Target: Impact N-terminal domain-containing protein, from Mycoplasma, MKTINKEIYQNEFIIKNSKFKTIATNINSKKELEEFLNKYSDLNASHNCYAYVIYDQKLIGGYYDDHEPKNTAGKPIFSVINKNELVNIVILVTRYFGGIKLGASVLSRTYNNAASMILKNIKFLEIKTYYIYQISFDIKNIKLVNHWINLNNLEIISKEFNLNVVYKLQANNKINEQNFFKIIDLKIIKK
Starting binder, a 63-residue minibinder: MSVEQTYELTKDDDPDAYIRITAYFDGDDDEPNSIRFELNVDPDDRKAYVELGEKFGKKIKRK

Structure prediction before any mutation:
Amino acid sequence: MKTINKEIYQNEFIIKNSKFKTIATNINSKKELEEFLNKYSDLNASHNCYAYVIYDQKLIGGYYDDHEPKNTAGKPIFSVINKNELVNIVILVTRYFGGIKLGASVLSRTYNNAASMILKNIKFLEIKTYYIYQISFDIKNIKLVNHWINLNNLEIISKEFNLNVVYKLQANNKINEQNFFKIIDLKIIKK
Amino acid sequence: MSVEQTYELTKDDDPDAYIRITAYFDGDDDEPNSIRFELNVDPDDRKAYVELGEKFGKKIKRK
């Protein structure tokens, strides 16, 4: 998964007298999406089409064609976001109709190109995901557990010795339960 | 005046996951003139859910 800096990116171009203005930024919530759309949508424009993806434990995303022909505006923008594996981004493309009709195929390519063009000016940042597990096991299995941890290159964050032994582990990938320990907690952390 | 129809697709083994599609219709049109698509899904399922929503969206007609 990749994201972008918290900056406002803008671009515009004209095709057959229609002006397309593109604005993109980082967003972390549906609240930030609403604030962005309220600030940058132009009610005097013909169409304010957008797409977004937010990662917050789940992927929350969507698009809106704003009365352009079905799937000719928001969907092409959304496709560009997904193709680049981006999260925490919104792309708004505002169209000012110039009096010349664009066919559905040309319009779809135009909105796709609007999204692609603004992304060319943006540096992508890789999101690193870590998994914090708590595992519980009988002390009799401690050699097996320690060996398994070493083979899988896991980091032990903490150890707690009570009735059962509890390790807090950091992993770069999801792990599966083994027959010599039990997973009792998982937290997903992104940096 | 526009009419809207909303559809929600869910998955039996993940009750919190959904795709929501809202189609907007002007006048007497049989085809939507606008689509709003929303998803709330596990990141590992991104591609499958997007494809499912696109397939379903193509079939939407005015009731």
């Amino acid at each position: 998964m990749k994201t972008i800096n918290k900056e406002i990116y803008q671009n515009e171009f004209i095709i057959k007298n229609s002006k397309f203005k593109t604005i993109a930024t980082n967003i972390n919530s549906k609240k930030e999406l609403e604030e962005f759309l309220n600030k940058y949508s132009d009610l005097n424009a013909s169409h304010n089409c957008y797409a977004y993806v937010i990662y917050d434990q789940k992927l929350i995303g969507g698009y809106y064609d704003d009365h352009e022909p079905k799937n000719t505006a928001g969907k092409p923008i959304f496709s560009v976001i997904n193709k680049n594996e981006l999260v925490n981004i919104v792309i708004l493309v505002t169209r000012y109709f110039g009096g010349i009709k664009l066919g559905a195929s040309v319009l779809s390519r135009t909105y796709n190109n609007a999204a692609s063009m603004i992304l060319k000016n943006i540096k992508f940042l890789e999101i690193k995901t870590y998994y914090i597990y708590q595992i519980s096991f009988d002390i009799k299995n401690i050699k097996l557990v320690n060996h398994w941890i070493n083979l899988n290159n896991l980091e032990i964050i903490s150890k707690e010795f009570n009735l059962n032994v509890v390790y807090k582990l950091q992993a770069n990938n999801k792990i599966n339960e083994q027959n010599f320990f039990k997973i009792i907690d998982l937290k997903i952390i992104k940096k | 005046m526009s009419v809207e129809q909303t559809y929600e697709l869910t998955k039996d083994d993940d009750p919190d996951a959904y795709i929501r599609i809202t189609a907007y219709f002007d006048g007497d049109d049989d085809e939507p003139n606008s689509i709003r698509f929303e998803l709330n899904v596990d990141p590992d399922d991104r591609k499958a859910y997007v494809e499912l929503g696109e397939k379903f969206g193509k079939k939407i007609k005015r009731k």
No laboratory measurement stands behind what follows: the structures and the binding outcomes alike are computed predictions.

The first variant carries two mutations in the binder's strand 3, p.Ile35Leu and p.Phe37Gly. In the starting design, the incumbent, Ile35 packs against the target's Tyr63 and Lys70 and pairs backbone to backbone with Asp65. Phe37 pairs the same way with the target's Tyr63 and lays its ring on Tyr63 and Phe78. Predicted target affinity for the variant is higher than for the incumbent, so both mutations are carried forward. Leu35 keeps the Asp65 pairing and the Lys70 contact but loses Tyr63, while Gly37 keeps only its backbone pairing. Elsewhere the binder's Val50 gains the target's Asn82, but Tyr24 loses Tyr64 and Leu39 loses Ile60. The contacts don't explain the gain, and the two mutations can't be judged separately.

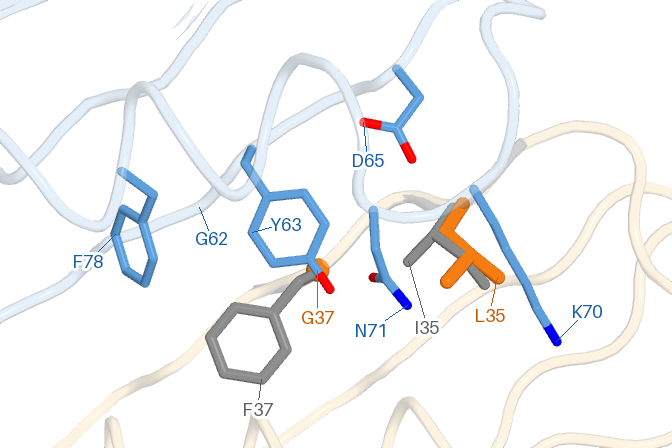
The binder's p.Ile35Leu and p.Phe37Gly, old side chains in gray and new in orange, near the target's Tyr63, Asp65, Lys70 and Phe78 in blue. Dashes in these pictures mark polar contacts in a single prediction; the text goes by what most predictions agree on, which may be fewer bonds.

The next variant combines p.Ala17Glu, in a binder loop, with p.Leu35Val. Ala17 sits near the target's Lys58 without making a real contact; Leu35 pairs with the Asp65 backbone and packs on Lys70. Our calculations indicate that the pair of mutations favors complex formation with the target, and this variant becomes the incumbent. Val35 repeats the contacts of Leu35, and Glu17 still only sits near Lys58. Around them, the backbones of the binder's Asp16, Gly57 and Ile60 gain hydrogen bonds to the target's Lys58, Asn71 and Lys70, while Asp14 gives up its salt bridge with Lys58. An added negative charge near a lysine may help, but nothing here isolates it from the change at 35.

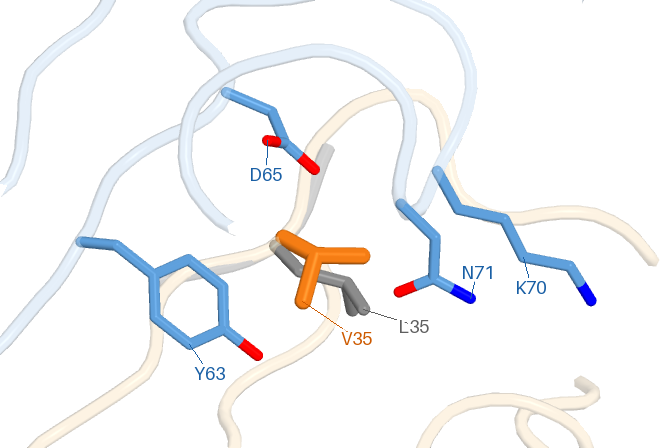
The binder's p.Leu35Val beside the target's Tyr63, Asp65, Lys70 and Asn71.

Now a single mutation, p.Leu39Gly, in the middle of strand 3. Leu39 pairs backbone to backbone with the target's Gly61 and packs its side chain on Gly61 and Phe78. For this variant, predicted affinity relative to the incumbent falls a long way, and the incumbent stays. The model doesn't settle on a reliable placement for the variant, so no new contacts can be read. A likely reason is the loss of the greasy side chain that covers Phe78, since glycine has nothing to put in its place.

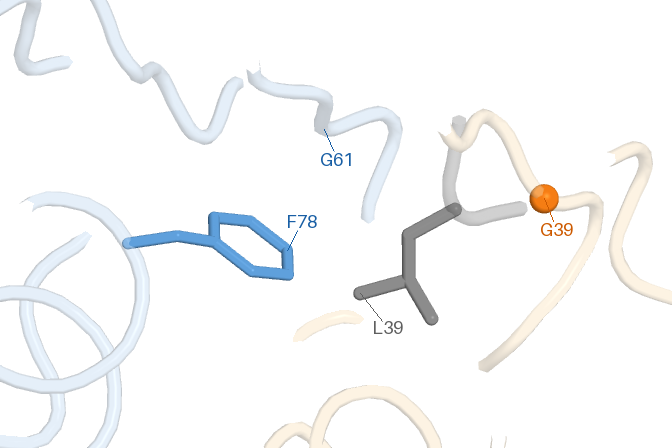
The binder's p.Leu39Gly, laid onto the earlier design's pose, with the target's Gly61 and Phe78.

Position 39 changes again in a variant with p.Leu39Pro and p.Arg46Trp. Leu39 has the role just described. Arg46, in helix 1, packs on the target's Leu59, Asn82 and Glu85, and its side chain hydrogen-bonds to Asn82 and to the backbone of Leu86. The predicted affinity of the variant, set against the incumbent, comes out far behind, so neither mutation is kept. Again the modelled complex is too uncertain to show what replaces the old contacts. Proline is generally a poor fit in a paired strand, and tryptophan can't replace arginine's charge, but the two effects can't be separated.

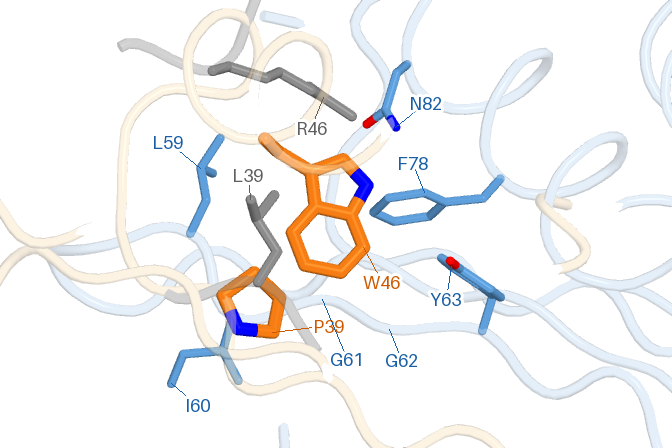
The binder's p.Leu39Pro and p.Arg46Trp, laid onto the earlier design's pose, near the target's Leu59, Gly61, Phe78 and Asn82.

The following variant tests position 46 alone, with p.Arg46Ser. The arginine it replaces makes the packing and hydrogen bonds to the target's Leu59, Asn82, Glu85 and Leu86 listed above. Modelled in complex with the target, the variant is seemingly a much weaker binder, and the incumbent holds. Ser46 only grazes Leu59. The binder's Leu39 gains Leu59 and Pro43 gains Met1, but Val50 loses Asn82, and the backbones of Gly53 and Glu54 lose their hydrogen bonds to Lys75. Serine is polar but short, so it probably can't reach what arginine reaches.

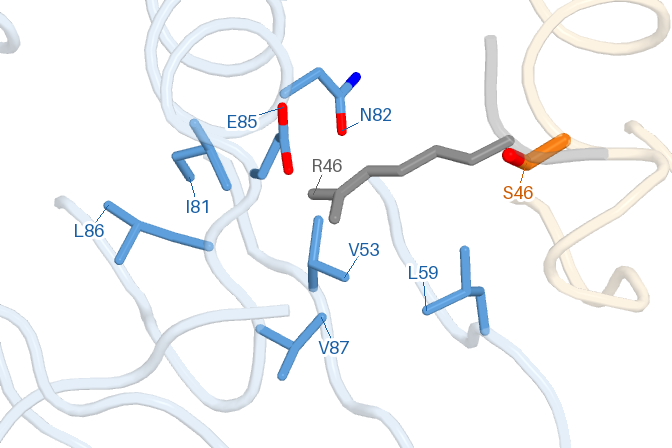
The binder's p.Arg46Ser near the target's Leu59, Asn82, Glu85 and Leu86.

Two conservative mutations come together next: p.Glu31Asp, in a loop, and p.Val35Ile, in strand 3. Glu31 forms a salt bridge with the target's Lys70, the same lysine that Val35 packs on while pairing with the Asp65 backbone. Predicted target affinity is similar to the incumbent's, and the incumbent is unchanged. Asp31 keeps the salt bridge and Ile35 keeps both of its contacts. Elsewhere, the binder's Lys61 now lies near Lys70, a pairing of like charges, and the Gly57 backbone loses Asn71. The level result fits the preserved chemistry: an acid for an acid, and one branched greasy residue for another.

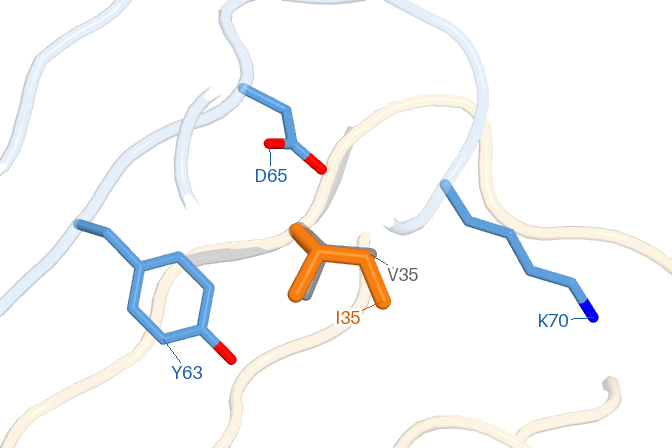
The binder's p.Val35Ile with the target's Tyr63, Asp65 and Lys70.

The next variant joins p.Asn33His and p.Glu38Phe, both in strand 3. Asn33 lies close to the target's His67 and Glu68, and Glu38 close to Gly61 and Gly62, neither with a firm contact. Our calculations indicate that the combination is neutral toward complex formation with the target, so it isn't carried forward. His33 now hydrogen-bonds to and packs on the target's His67, and Phe38 brushes Lys30, Tyr52, Gly61 and Gly62. The binder's Ser34, however, loses its packing on His67. That loss may offset part of the gain, though the contacts don't settle it.

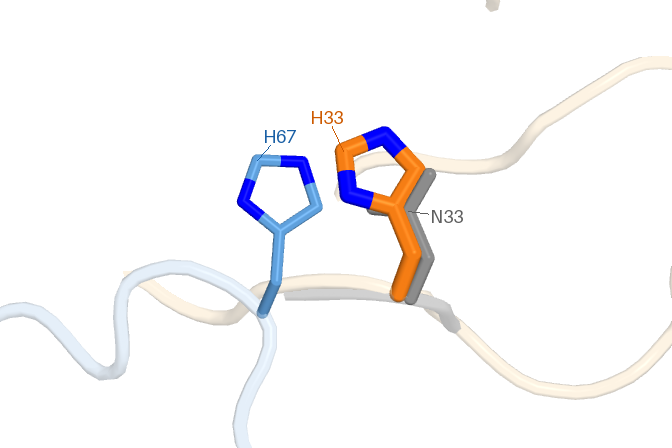
The binder's p.Asn33His facing the target's His67.

Two larger aromatic side chains enter strand 3 with p.Leu39Phe and p.Val41Tyr. Leu39 pairs with the target's Gly61 and covers Phe78; Val41 touches the target only through its backbone pairing with Leu59. For this variant, predicted affinity stays level with the incumbent's, and the incumbent remains. Phe39 keeps the old contacts and adds Tyr63, while Tyr41 adds packing on Leu59 and a hydrogen bond to Asn82. The binder's Asp14 and Glu17 both gain salt bridges with Lys58, but the backbones of Asp16, Gly53 and Glu54 lose their hydrogen bonds to the target. The new contacts may simply be paid for by the lost ones.

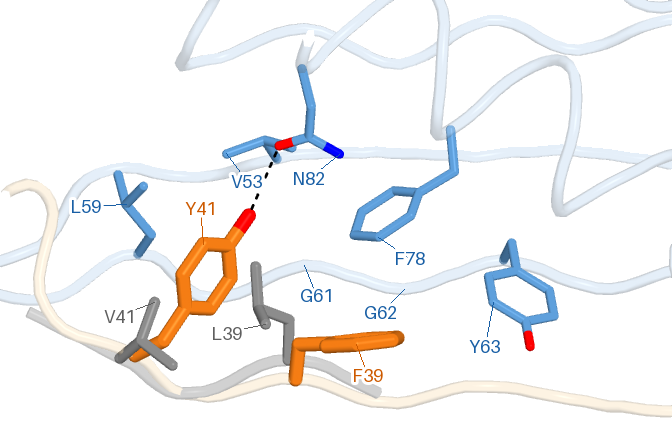
The binder's p.Leu39Phe and p.Val41Tyr near the target's Leu59, Gly61, Tyr63, Phe78 and Asn82.

A single mutation follows, p.Arg36Ile, in strand 3. Arg36 hydrogen-bonds to the target's Tyr50 and packs on Tyr64. The predicted affinity of the variant, set against the incumbent, comes out behind, and arginine stays. Ile36 still packs on Tyr64 but has no hydrogen bond to offer Tyr50. The neighboring Ser34 also loses its hydrogen bonds to the backbone of the target's Asp66 and His67, and the Gly53 backbone loses Lys75. A greasy side chain probably satisfies only half of what this site offers.

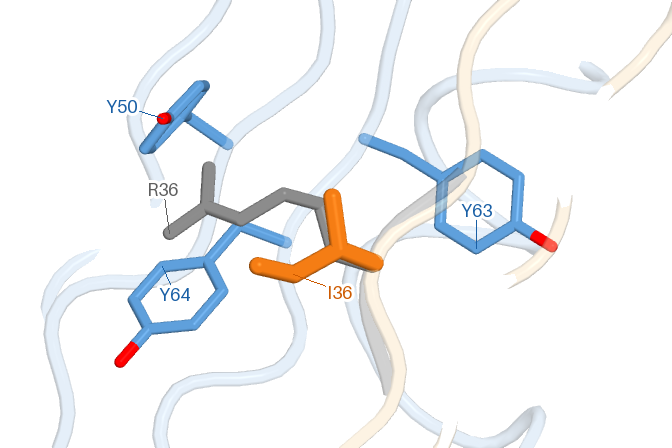
The binder's p.Arg36Ile near the target's Tyr50 and Tyr64.

The neighbor itself changes in p.Ser34His. Ser34 uses its side chain to hydrogen-bond to the backbone of the target's Asp66 and His67, and it also packs on His67. Modelled in complex with the target, the variant is seemingly a weaker binder, so serine is retained. His34 packs on Tyr64 and His67 but makes neither hydrogen bond, and the binder's Val35 loses its packing on Lys70. The bulkier ring probably fits poorly where a small polar group serves well.

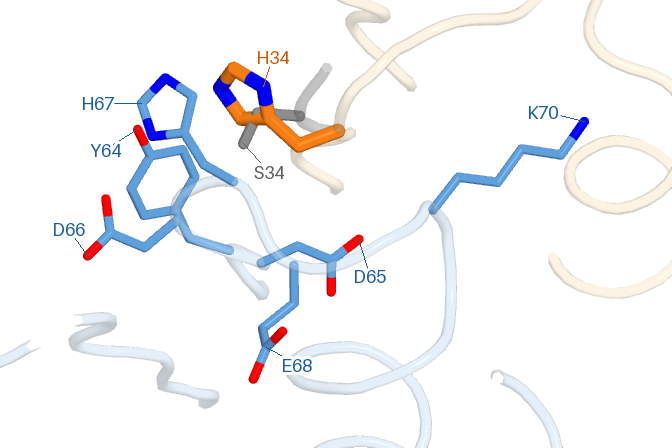
The binder's p.Ser34His near the target's Tyr64, Asp66 and His67.

The next variant pairs p.Glu38Tyr with p.Arg46Asn. Glu38 sits near the target's Gly61 and Gly62 without firm contact, whereas Arg46 holds its network with Leu59, Asn82, Glu85 and Leu86. Predicted target affinity is far lower than the incumbent's, and both mutations are dropped. No dependable placement emerges, so the new contacts are unknown. Asparagine is polar but much shorter than arginine, which may account for much of the loss, although the change at 38 can't be excluded.

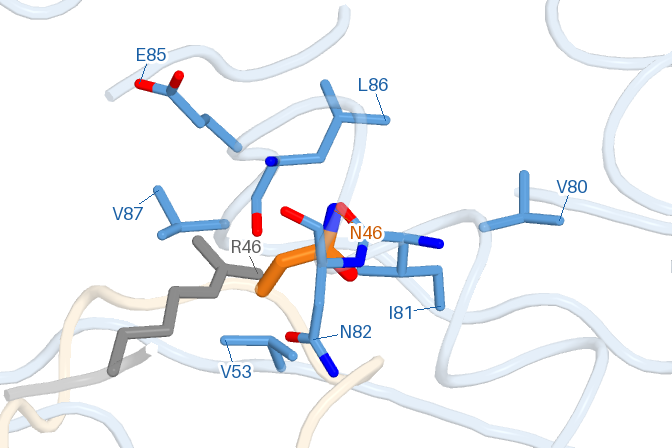
The binder's p.Arg46Asn, laid onto the earlier design's pose, near the target's Asn82, Glu85 and Leu86.

Helix 1 takes two mutations in p.Arg46Met and p.Gly53Gln. Arg46 is as before; Gly53 gives a backbone hydrogen bond to the target's Lys75. Our calculations indicate that this combination disfavors complex formation with the target, and the incumbent stands. Met46 packs on Leu59 alone, and Gln53 trades Lys75 for packing on Tyr63. The binder's Asp14 gains a salt bridge with Lys58 and Pro43 gains Met1, but Asp16 loses Lys58, Val50 loses Asn82 and Glu54 loses its backbone bond to Lys75. Methionine has length but can't form arginine's hydrogen bonds, a likely part of the cost.

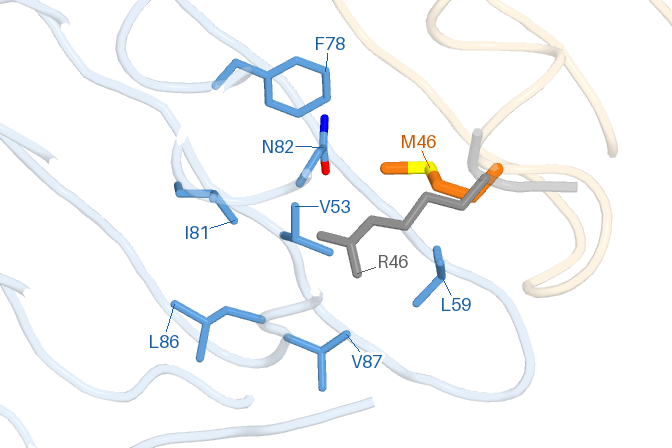
The binder's p.Arg46Met near the target's Leu59, Asn82 and Leu86.

Further along helix 1 comes p.Glu54Arg. Glu54 packs on the target's Lys75 and hydrogen-bonds to it through its backbone. For this variant, predicted affinity relative to the incumbent falls, and glutamate is kept. Arg54 retains both contacts, and the only other loss is the Gly57 backbone's hydrogen bond to Asn71. The likely problem is charge: arginine sets a positive group against a lysine.

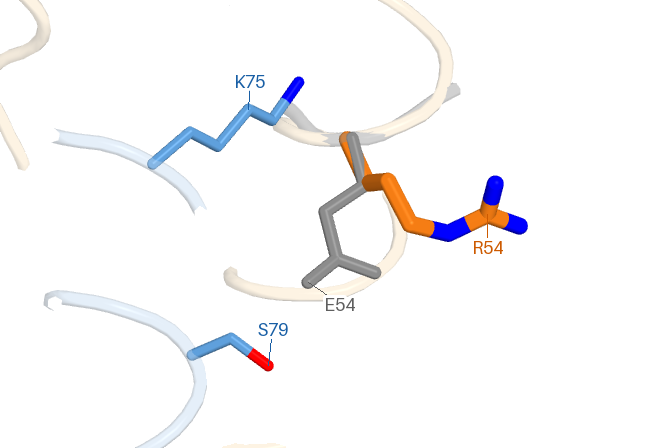
The binder's p.Glu54Arg near the target's Lys75 and Ser79.

Position 33 returns alone in p.Asn33Asp. Asn33 lies near the target's His67 and Glu68 without a firm contact to either. The predicted affinity of the variant, set against the incumbent, comes out ahead, and Asp33 is carried forward. It sits just as loosely beside the same two residues, so the contacts don't explain the gain. A negative charge near His67 may help, but Glu68 is close too, and that leaves the reason open.

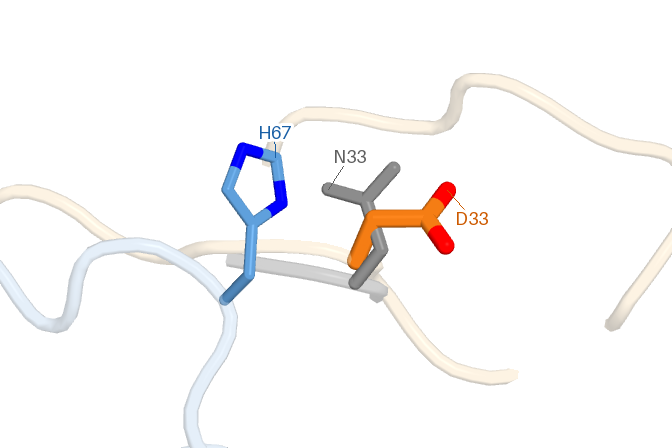
The binder's p.Asn33Asp near the target's His67.

With Asp33 in place, a variant combines p.Arg36Glu, in strand 3, with p.Ile60Leu, in a loop. Arg36 hydrogen-bonds to the target's Tyr50 and packs on Tyr64; Ile60 hydrogen-bonds to Lys70 through its backbone. Modelled in complex with the target, the variant is seemingly a much weaker binder, and the incumbent is kept. Glu36 still packs on Tyr64 but loses Tyr50, while Leu60 keeps its backbone bond. The binder's Asp33 gains a hydrogen bond to His67 and Pro43 gains Met1, but Ser34 loses the Asp66 backbone. Reversing the charge at 36 is the likelier cause, since Leu60 changes little.

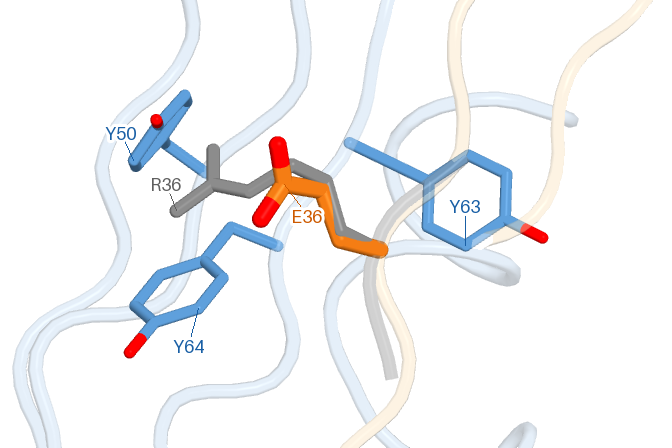
The binder's p.Arg36Glu near the target's Tyr50 and Tyr64.

The best design overall is therefore the one with p.Ala17Glu, p.Asn33Asp, p.Ile35Val and p.Phe37Gly, and its predicted affinity is far higher than the starting binder's.
Final binder: MSVEQTYELTKDDDPDEYIRITAYFDGDDDEPDSVRGELNVDPDDRKAYVELGEKFGKKIKRK

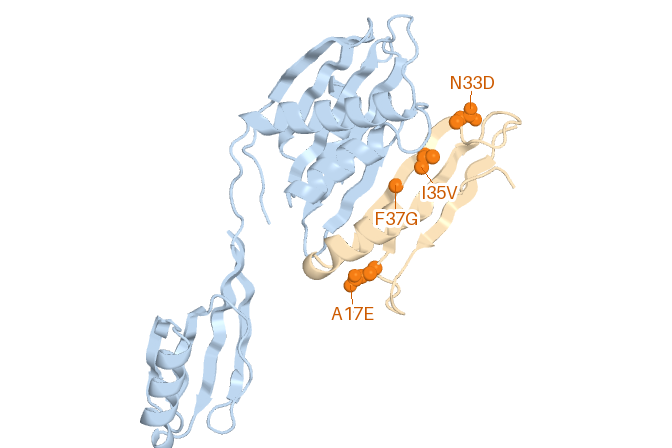
The whole final complex, with the target in pale blue, the binder in pale orange and the side chains that differ from the start as orange spheres.

What does this target want from a binder? The predictions favor a strand that pairs with the target's backbone from Leu59 to Asp65, flanked by a helix with one well-placed arginine. That arginine, Arg46, is the clearest requirement: serine alone costs a great deal, and every variant with asparagine, methionine or tryptophan there also loses, though each carries a second mutation. The site appears to want length and hydrogen bonding together, for Asn82 and the Leu86 backbone.

In the strand, position 39 wants a substantial greasy side chain over Phe78. Leucine serves, phenylalanine seems tolerated alongside Tyr41, and glycine is best avoided, as proline probably is. Position 36 favors arginine, which serves both Tyr50 and Tyr64, and position 34 favors a small polar serine over histidine. Position 35 accepts leucine, valine or isoleucine against Lys70, and position 37 appears to manage with backbone pairing alone.

Charge matters around the edges. The target's Lys58, Lys70 and Lys75 make acidic residues sensible nearby: Glu31 or Asp31 for Lys70, and Glu54 rather than arginine for Lys75. Glu17, near Lys58, is plausible but untested on its own. Asp33 is favored beside His67, for reasons the contacts leave unclear. Finally, added contacts are no guarantee: larger aromatics in the strand bring several, yet no predicted gain.